# Fitting a minibinder to an aldolase surface

The target site on 2,4-dihydroxyhept-2-ene-1,7-dioic acid aldolase from Pseudomonadota poses a mixed chemical problem. Its leucines and phenylalanines tend to hide from water, while the histidines, arginines and lysine among them need water or polar partners. A binder must accommodate both.

Target sequence: MIASNTTIQTARARLYMRLLYKHFGHLVGVERNGESACLIKFGFGTGDMTTVDDELTLTARADDEMSLARVETVLESHLERFAFREGLIVNWSRAYRKSSTQRVD

Starting minibinder, 84 residues: MSLEEKLEKYEKLAKKVKGDEKIARKAAKLYYQILDKAVGELDEEEVEEVLDKLLELIKPNTELFARVFIEEEEEEEKEKKKKK

Predicted structure:
Amino acid sequence: MIASNTTIQTARARLYMRLLYKHFGHLVGVERNGESACLIKFGFGTGDMTTVDDELTLTARADDEMSLARVETVLESHLERFAFREGLIVNWSRAYRKSSTQRVD
Amino acid sequence: MSLEEKLEKYEKLAKKVKGDEKIARKAAKLYYQILDKAVGELDEEEVEEVLDKLLELIKPNTELFARVFIEEEEEEEKEKKKKK
Repeated sequence: MIASNTTIQTARARLYMRLLYKHFGHLVGVERNGESACLIKFGFGTGDMTTVDDELTLTARADDEMSLARVETVLESHLERFAFREGLIVNWSRAYRKSSTQRVD
Repeated sequence: MSLEEKLEKYEKLAKKVKGDEKIARKAAKLYYQILDKAVGELDEEEVEEVLDKLLELIKPNTELFARVFIEEEEEEEKEKKKKK
């Protein structure tokens, strides 16, 4: 399983997480982990969302790079549409195991 | 176009979907435009109320909208294979 994440600074971090949670919750399976975290189950992969203060972190996970890119695209495109007026910049940082030393080769 | 006018247009489109993917895509485009405008103009509680309205109208076509919002990439890939 491979993963990537992005961290976005916005005063509306919690709002965007709630909007994404509601949006995807009518479309696919979602799980809530308290008030500041949720999991979205796309079938081809999963997306985690967490907030701390003004920081929204999205984490994409999948079994291969094609599926990982699909999760990234879905999360990014929906966030950008909800936050269009802010013009948020999303930069994904690949991580092949969340507890291991990161390798980028 | 005002937020209220966009909501009215969305409501009419959403009621016409009835399994028609083309109409659902038009409604989805408005869906995003309405949310963007609401985020810019309303407080957080009001934005969530707008989203609840938008989602209520999706309910009769939930599977179609899941495809429109999430799975459309798979259909495009299949079409490319058929075309070539």

All structures and changes in binding here are computed predictions, not measurements. Each trial mutates the parent, meaning the best design so far. Mutated residues always belong to the binder, and the residues they touch belong to the target.

## Trial 1: L35W and V39Y

On binder helix 2, Leu35 rests against target Phe82, and Val39 makes a backbone hydrogen bond to Arg12. Versus the parent, the mutant is predicted to bind worse and is dropped.

Trp35 adds Leu19, and Tyr39 trades Arg12 for Arg85, while binder Tyr32 and Val47 lose packing. The larger rings may displace their neighbours.

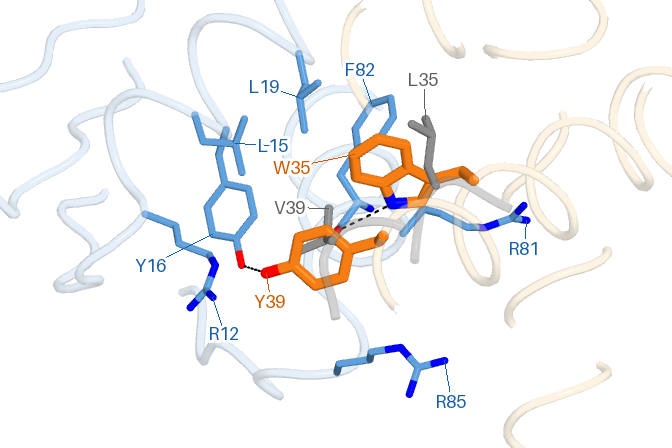
L35W and V39Y near target Arg12, Leu19, Phe82 and Arg85, with old side chains gray, new ones orange and target residues blue. Dashes in these pictures mark polar contacts in a single prediction; a bond that most other predictions lack is treated as absent in the text.

## Trial 2: D36W and F65Y

Asp36 on helix 2 contacts target Phe84, and Phe65 on helix 4 grazes Leu27. With these mutations, the predicted hold is about the same, so the parent stays.

Trp36 and Tyr65 keep the same partners, suggesting that the added bulk finds little to do.

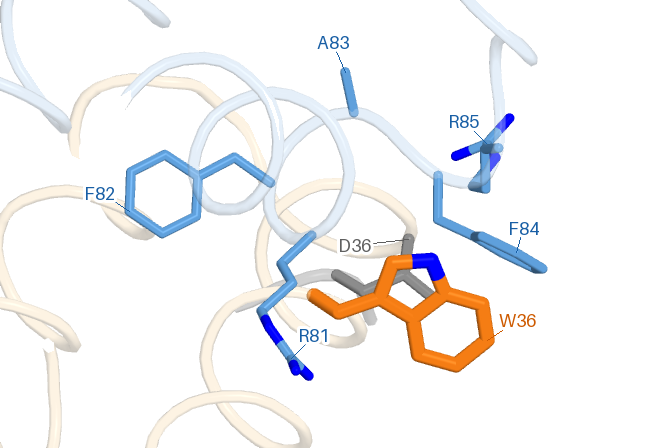
D36W near target Arg81, Phe82, Phe84 and Arg85.

## Trial 3: A66K and E74I

On helix 4, Ala66 touches target Leu27, and Glu74 forms a salt bridge with Arg70. The pair strengthens predicted binding and is carried forward.

Lys66 reaches Val28 as well as Leu27. Ile74 gives up the salt bridge but packs against Arg70 and Val74. Either mutation could help by covering more nonpolar surface.

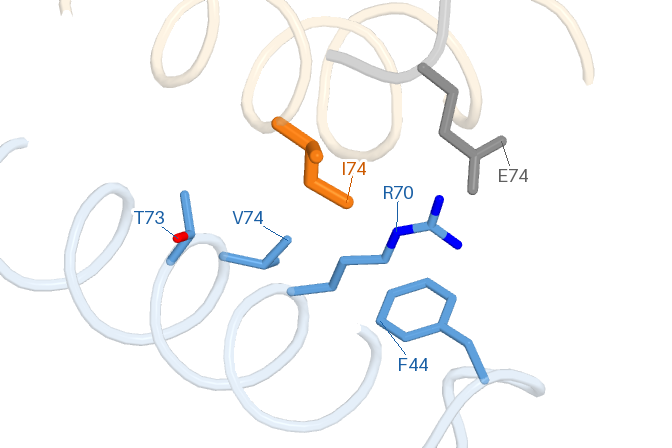
E74I near target Phe44, Arg70 and Val74, with the old binder laid onto the new pose.

## Trial 4: L51D and L55F

On helix 3, Leu51 covers target Leu19 and Lys22, while Leu55 lies against Lys22, His23 and His26. The mutant is predicted to bind far worse than the parent and is discarded.

Asp51 makes only glancing contact, and Phe55 shifts from Lys22 toward Leu27. Placing a carboxylate on a greasy patch probably costs hydration, and the ring may also fit poorly.

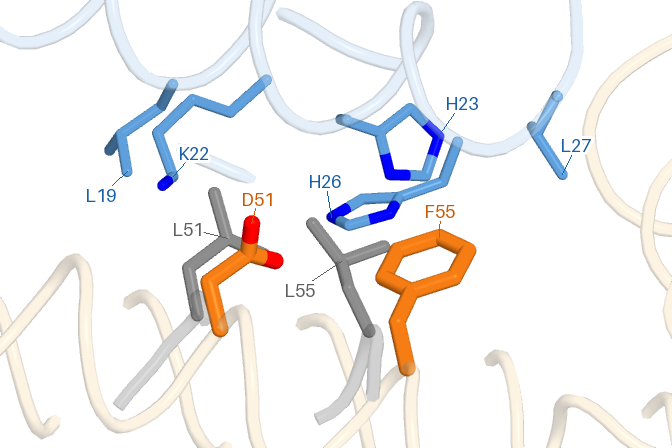
L51D and L55F near target Leu19, Lys22, His23 and His26.

## Trial 5: G40A and T62R

Gly40 on helix 2 scarcely reaches target Arg85, and Thr62 on helix 4 skims His26 and Leu27. With these mutations, the modelled hold tightens, and both join the parent.

Ala40 packs against Arg85, while Arg62 hydrogen-bonds to the backbone of His26 and Leu27. Turning near misses into contacts plausibly explains their joint gain.

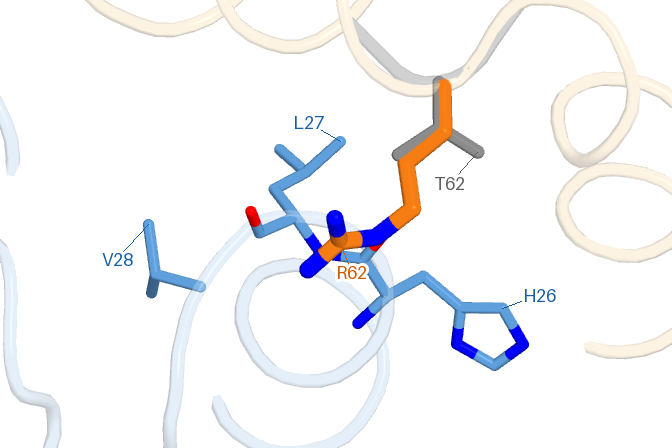
T62R near target His26, Leu27 and Val28.

## Trial 6: L51F and F69W

Leu51 contacts target Leu19 and Lys22. Phe69 on helix 4 sits against His23 and Leu27, with a backbone hydrogen bond to His78. Enlarging both greatly weakens predicted binding, and neither change is kept.

Phe51 adds His23 and Phe82, but Trp69 retains only Leu27. Crowding around target His23 is a possible cause.

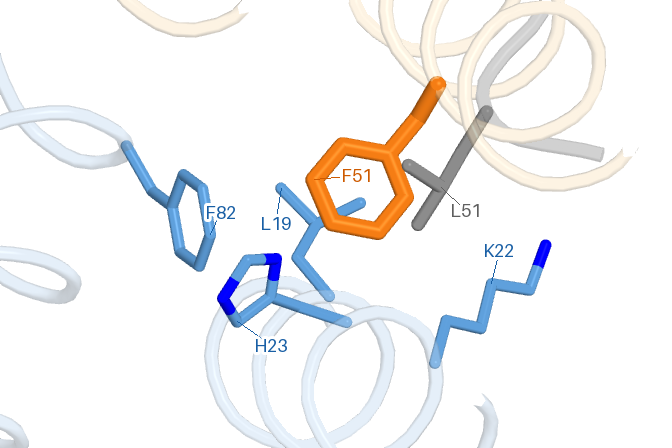
L51F near target Leu19, Lys22, His23 and Phe82.

## Trial 7: D36G and E76Y

In the current parent, Asp36 forms a salt bridge with target Arg85, as does Glu76 on helix 4 with Arg81. The mutant is predicted to bind far better and becomes the parent.

Gly36 only brushes Arg81, Phe82 and Phe84, and Tyr76 hardly meets Arg81. Elsewhere, binder Ile70 gains target Phe42. These contacts do not explain so large a gain, though removing a side chain may let the binder settle more comfortably.

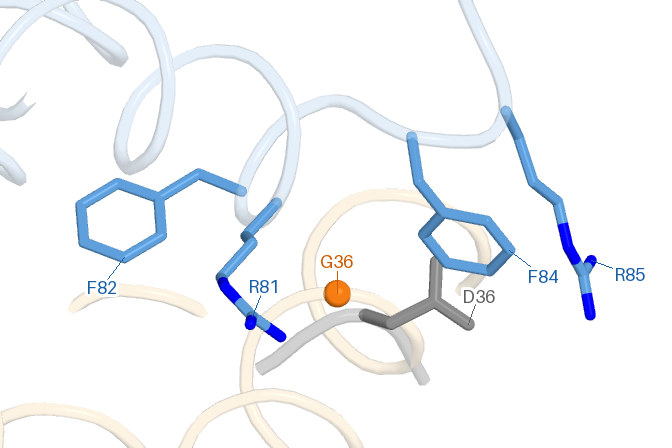
D36G near target Arg81, Phe82, Phe84 and Arg85.

## Trial 8: L42M and E71K

Leu42, in a loop, grazes target Arg12, and Glu71 on helix 4 pairs with Arg70. With these mutations, the computed hold is essentially unchanged, and the parent stays.

Met42 makes a backbone hydrogen bond to Arg12, while Lys71 has no lasting partner. The effects may cancel, or both may be small.

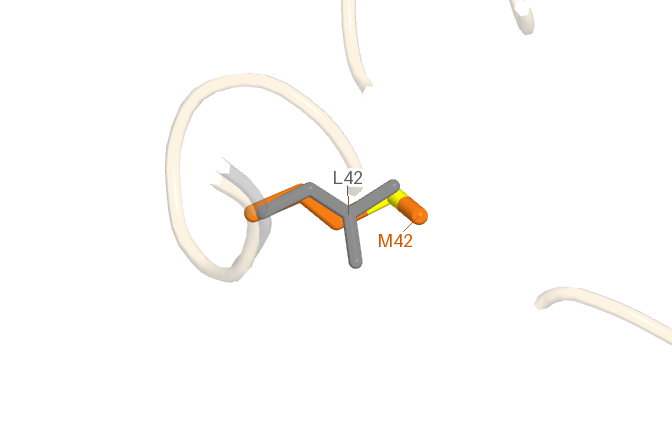
L42M, with no target residue close enough to draw.

## Trial 9: I70E and I74F

On helix 4, Ile70 nestles among target Phe24, Leu27, Phe42, Phe44 and Val74, while Ile74 touches Phe44, Arg70 and Val74. The mutations weaken predicted binding and are dropped.

Neither new residue keeps a stable contact. Glutamate probably resists burial in this hydrophobic patch, and phenylalanine may not fit where isoleucine does.

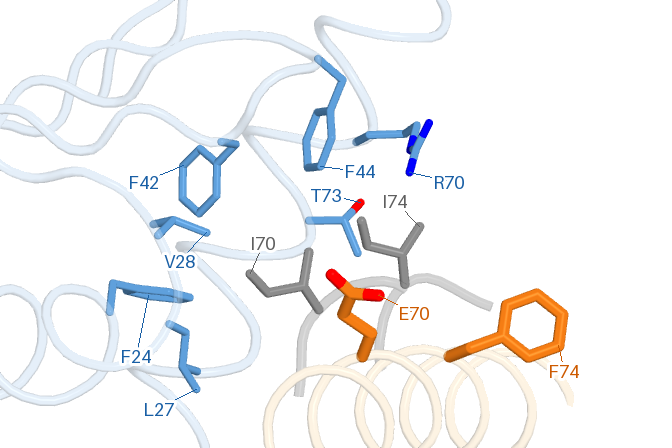
I70E and I74F near target Phe24, Leu27, Phe42, Phe44 and Arg70.

## Trial 10: Y31L and E48V

Tyr31 on helix 2 packs against target His23 and hydrogen-bonds to it. Glu48 on helix 3 forms salt bridges with Arg18 and Lys22. Versus the parent, the mutant is expected to bind worse and is set aside.

Leu31 scarcely reaches His23, and Val48 touches Arg18 and Lys22 without pairing their charges. Nonpolar contact seems a poor substitute here.

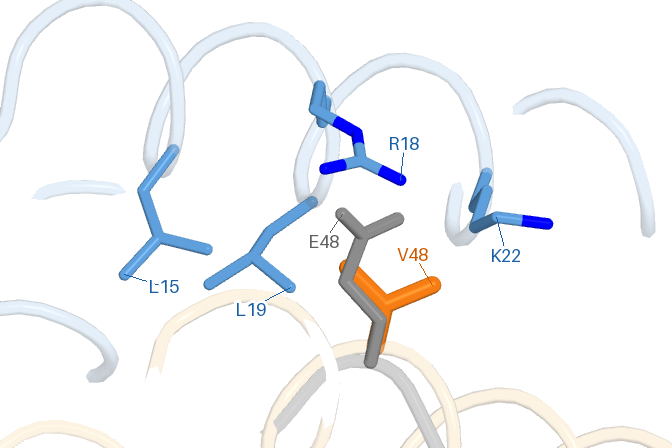
E48V near target Arg18 and Lys22.

## Trial 11: E44W and F69I

Glu44 on helix 3 touches target Leu15 and pairs with Arg18, while Phe69 engages His23, Leu27 and His78. With these mutations, the predicted hold loosens sharply, so the parent stays.

Trp44 lies against Arg14 and Leu15, without a salt bridge. Ile69 keeps its packing partners but loses the backbone hydrogen bond to His78. Trp69 loses it too, suggesting that phenylalanine's shape helps seat this helix.

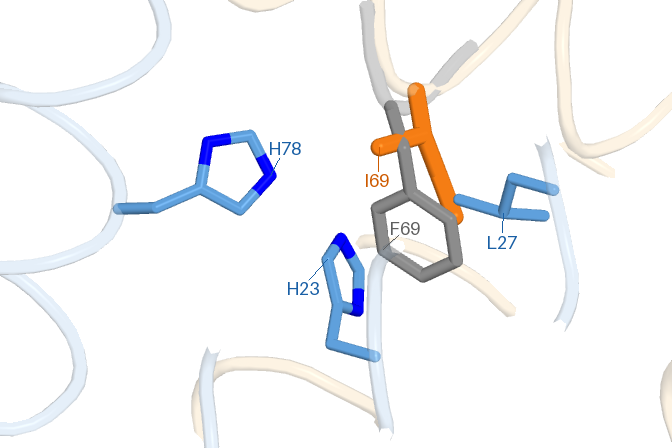
F69I near target His23, Leu27 and His78.

## Trial 12: L35F and G36V

Leu35 contacts target Phe82, and Gly36 skirts Arg81, Phe82 and Phe84. The pair greatly weakens modelled binding and is discarded.

Phe35 adds Leu19 and Val36 meets Phe84, but binder Tyr32 loses target Phe82. Extra bulk may prop helix 2 out of position despite the new contacts.

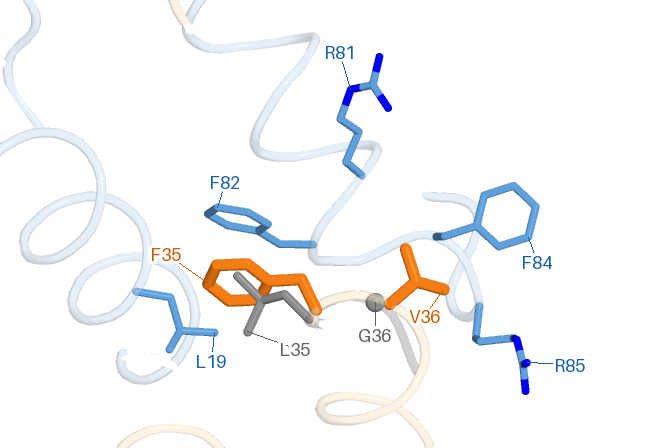
L35F and G36V near target Leu19, Phe82 and Phe84.

## Trial 13: L55W and I74Y

Leu55 touches target Lys22, His23 and His26, while Ile74 touches Phe44, Arg70 and Val74. The mutant is predicted to bind far worse than the parent, which stays.

Trp55 shifts to His26 and Leu27, and Tyr74 to Ala69, Arg70 and Thr73. Binder Lys66 and Ile70 also lose some packing. The rings appear too large for the original spaces.

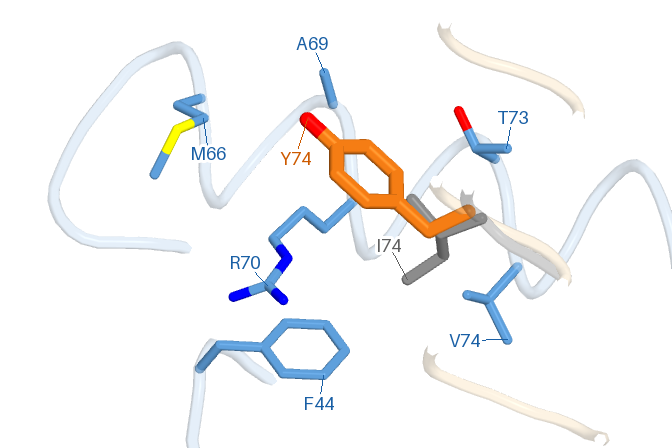
I74Y near target Phe44, Ala69, Arg70, Thr73 and Val74.

## Trial 14: L51A and L55Y

These binder leucines together cover target Leu19, Lys22, His23 and His26. With both replaced, the computed hold loosens greatly, and the mutant is dropped.

Ala51 barely reaches Leu19. Tyr55 keeps leucine's partners and hydrogen-bonds to the Leu19 backbone, but binder Glu44 loses its salt bridge to Arg18. Accommodating the ring may shift helix 3, although this trial cannot separate the mutations.

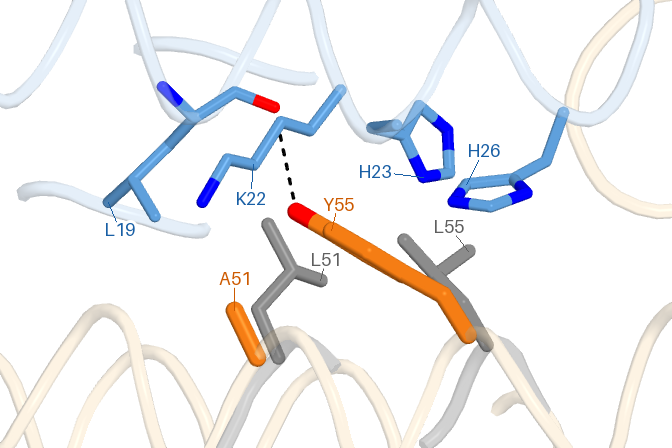
L51A and L55Y near target Leu19, Lys22, His23 and His26.

## Trial 15: L35F and E73N

Leu35 rests on target Phe82. Glu73 on helix 4 hydrogen-bonds to Ser77, touches His78 and forms a salt bridge with Arg81. The mutations weaken predicted binding and are not kept.

Phe35 again adds Leu19, while Asn73 hydrogen-bonds to Ser77 and Arg81. Either bulk at 35 or lost charge at 73 could be responsible, even though binder Glu77 now pairs with Arg81.

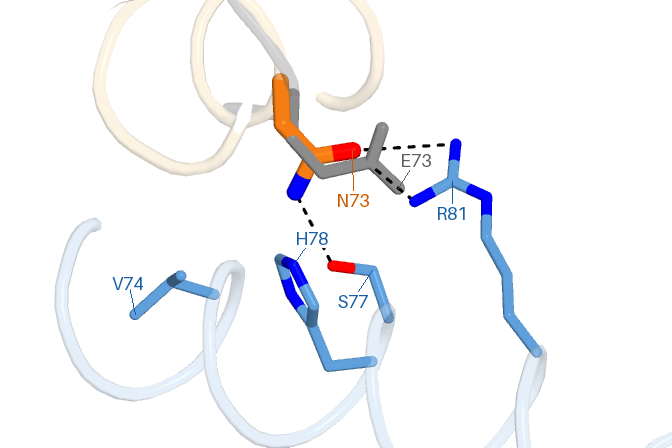
E73N near target Ser77, His78 and Arg81.

## Trial 16: K18G and Y32N

Lys18, in a binder loop, has no lasting target contact. Tyr32 on helix 2 hydrogen-bonds to target His78 and packs against it, Arg81 and Phe82. Versus the parent, the mutant is predicted to bind worse and is set aside.

Gly18 also lacks a partner, and Asn32 keeps only Arg81. Losing the tyrosine is the likelier cause, though glycine could loosen the loop.

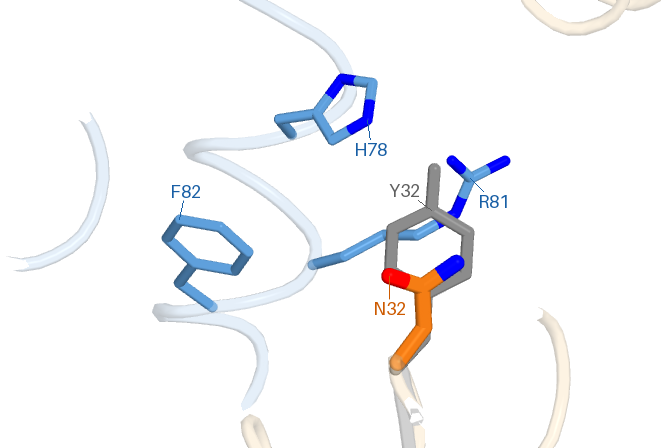
Y32N near target His78, Arg81 and Phe82.

## Trial 17: E44Y and L51A

Glu44 engages target Leu15 and Arg18, while Leu51 covers Leu19 and Lys22. With these mutations, the modelled hold is about the same, and the parent stays.

Tyr44 keeps only Leu15 and Ala51 makes little contact, but binder Val39, Val47 and Glu48 gain packing that may compensate. Tolerance of Ala51 here points toward L55Y as the main problem in trial 14.

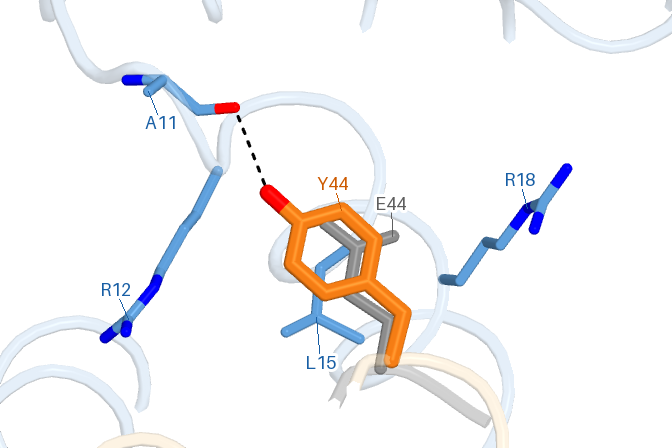
E44Y near target Leu15 and Arg18.

## Trial 18: Y32D and L55W

Tyr32 contacts target His78, Arg81 and Phe82, while Leu55 contacts Lys22, His23 and His26. The pair severely weakens predicted binding and is discarded.

Asp32 forms a salt bridge with Arg81 but loses His78 and Phe82, and Trp55 again moves toward Leu27. The charge pair apparently cannot repay the lost fit.

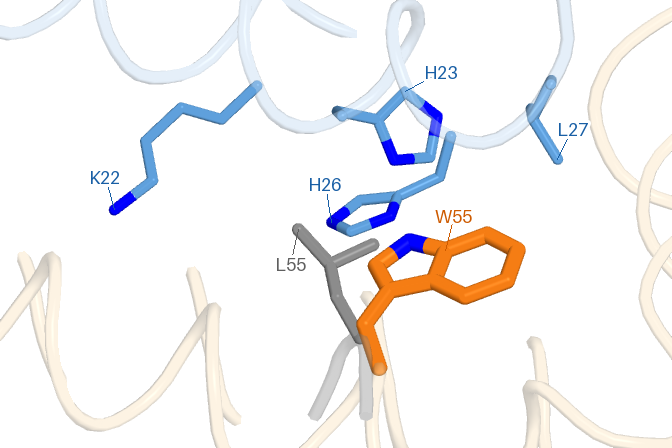
L55W near target Lys22, His23, His26 and Leu27.

## The design with D36G, G40A, T62R, A66K, E74I and E76Y

The best design comes from trial 7 and includes the mutations of trials 3 and 5. It is predicted to bind far better than the start, with a confidently modelled interface.

Final sequence: MSLEEKLEKYEKLAKKVKGDEKIARKAAKLYYQILGKAVAELDEEEVEEVLDKLLELIKPNRELFKRVFIEEEIEYEKEKKKKK

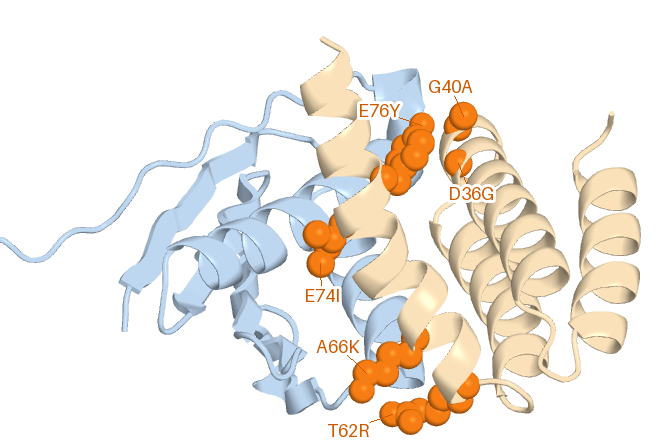
The final complex, with the target pale blue, the binder pale orange and side chains that differ from the start as orange spheres.

## What this target wants

Because the mutations come in pairs, preferences at single positions are inferences. The predictions favor a closely fitted hydrophobic centre on the binder: leucines at 35 and 55, phenylalanine at 69, and isoleucines at 70 and 74 facing target Phe44 and Val74. Binder Tyr31 and Tyr32 combine packing with hydrogen bonds to target His23 and His78.

Around that centre, they favor glycine at 36, alanine at 40, and long side chains at 62 and 66 that reach target His26 through Val28. Glutamates at 48 and 73 suit the target's positive charges, while the salt bridges from 44 and 71 look dispensable. Binder Tyr76 accompanies the largest gain without a clear role.

The predictions argue against aromatic rings at 35, 55 and 74, charge at 70, and short replacements for the tyrosines at 31 and 32. Above all, they disfavor bulk that wins a new contact by disturbing those already in place.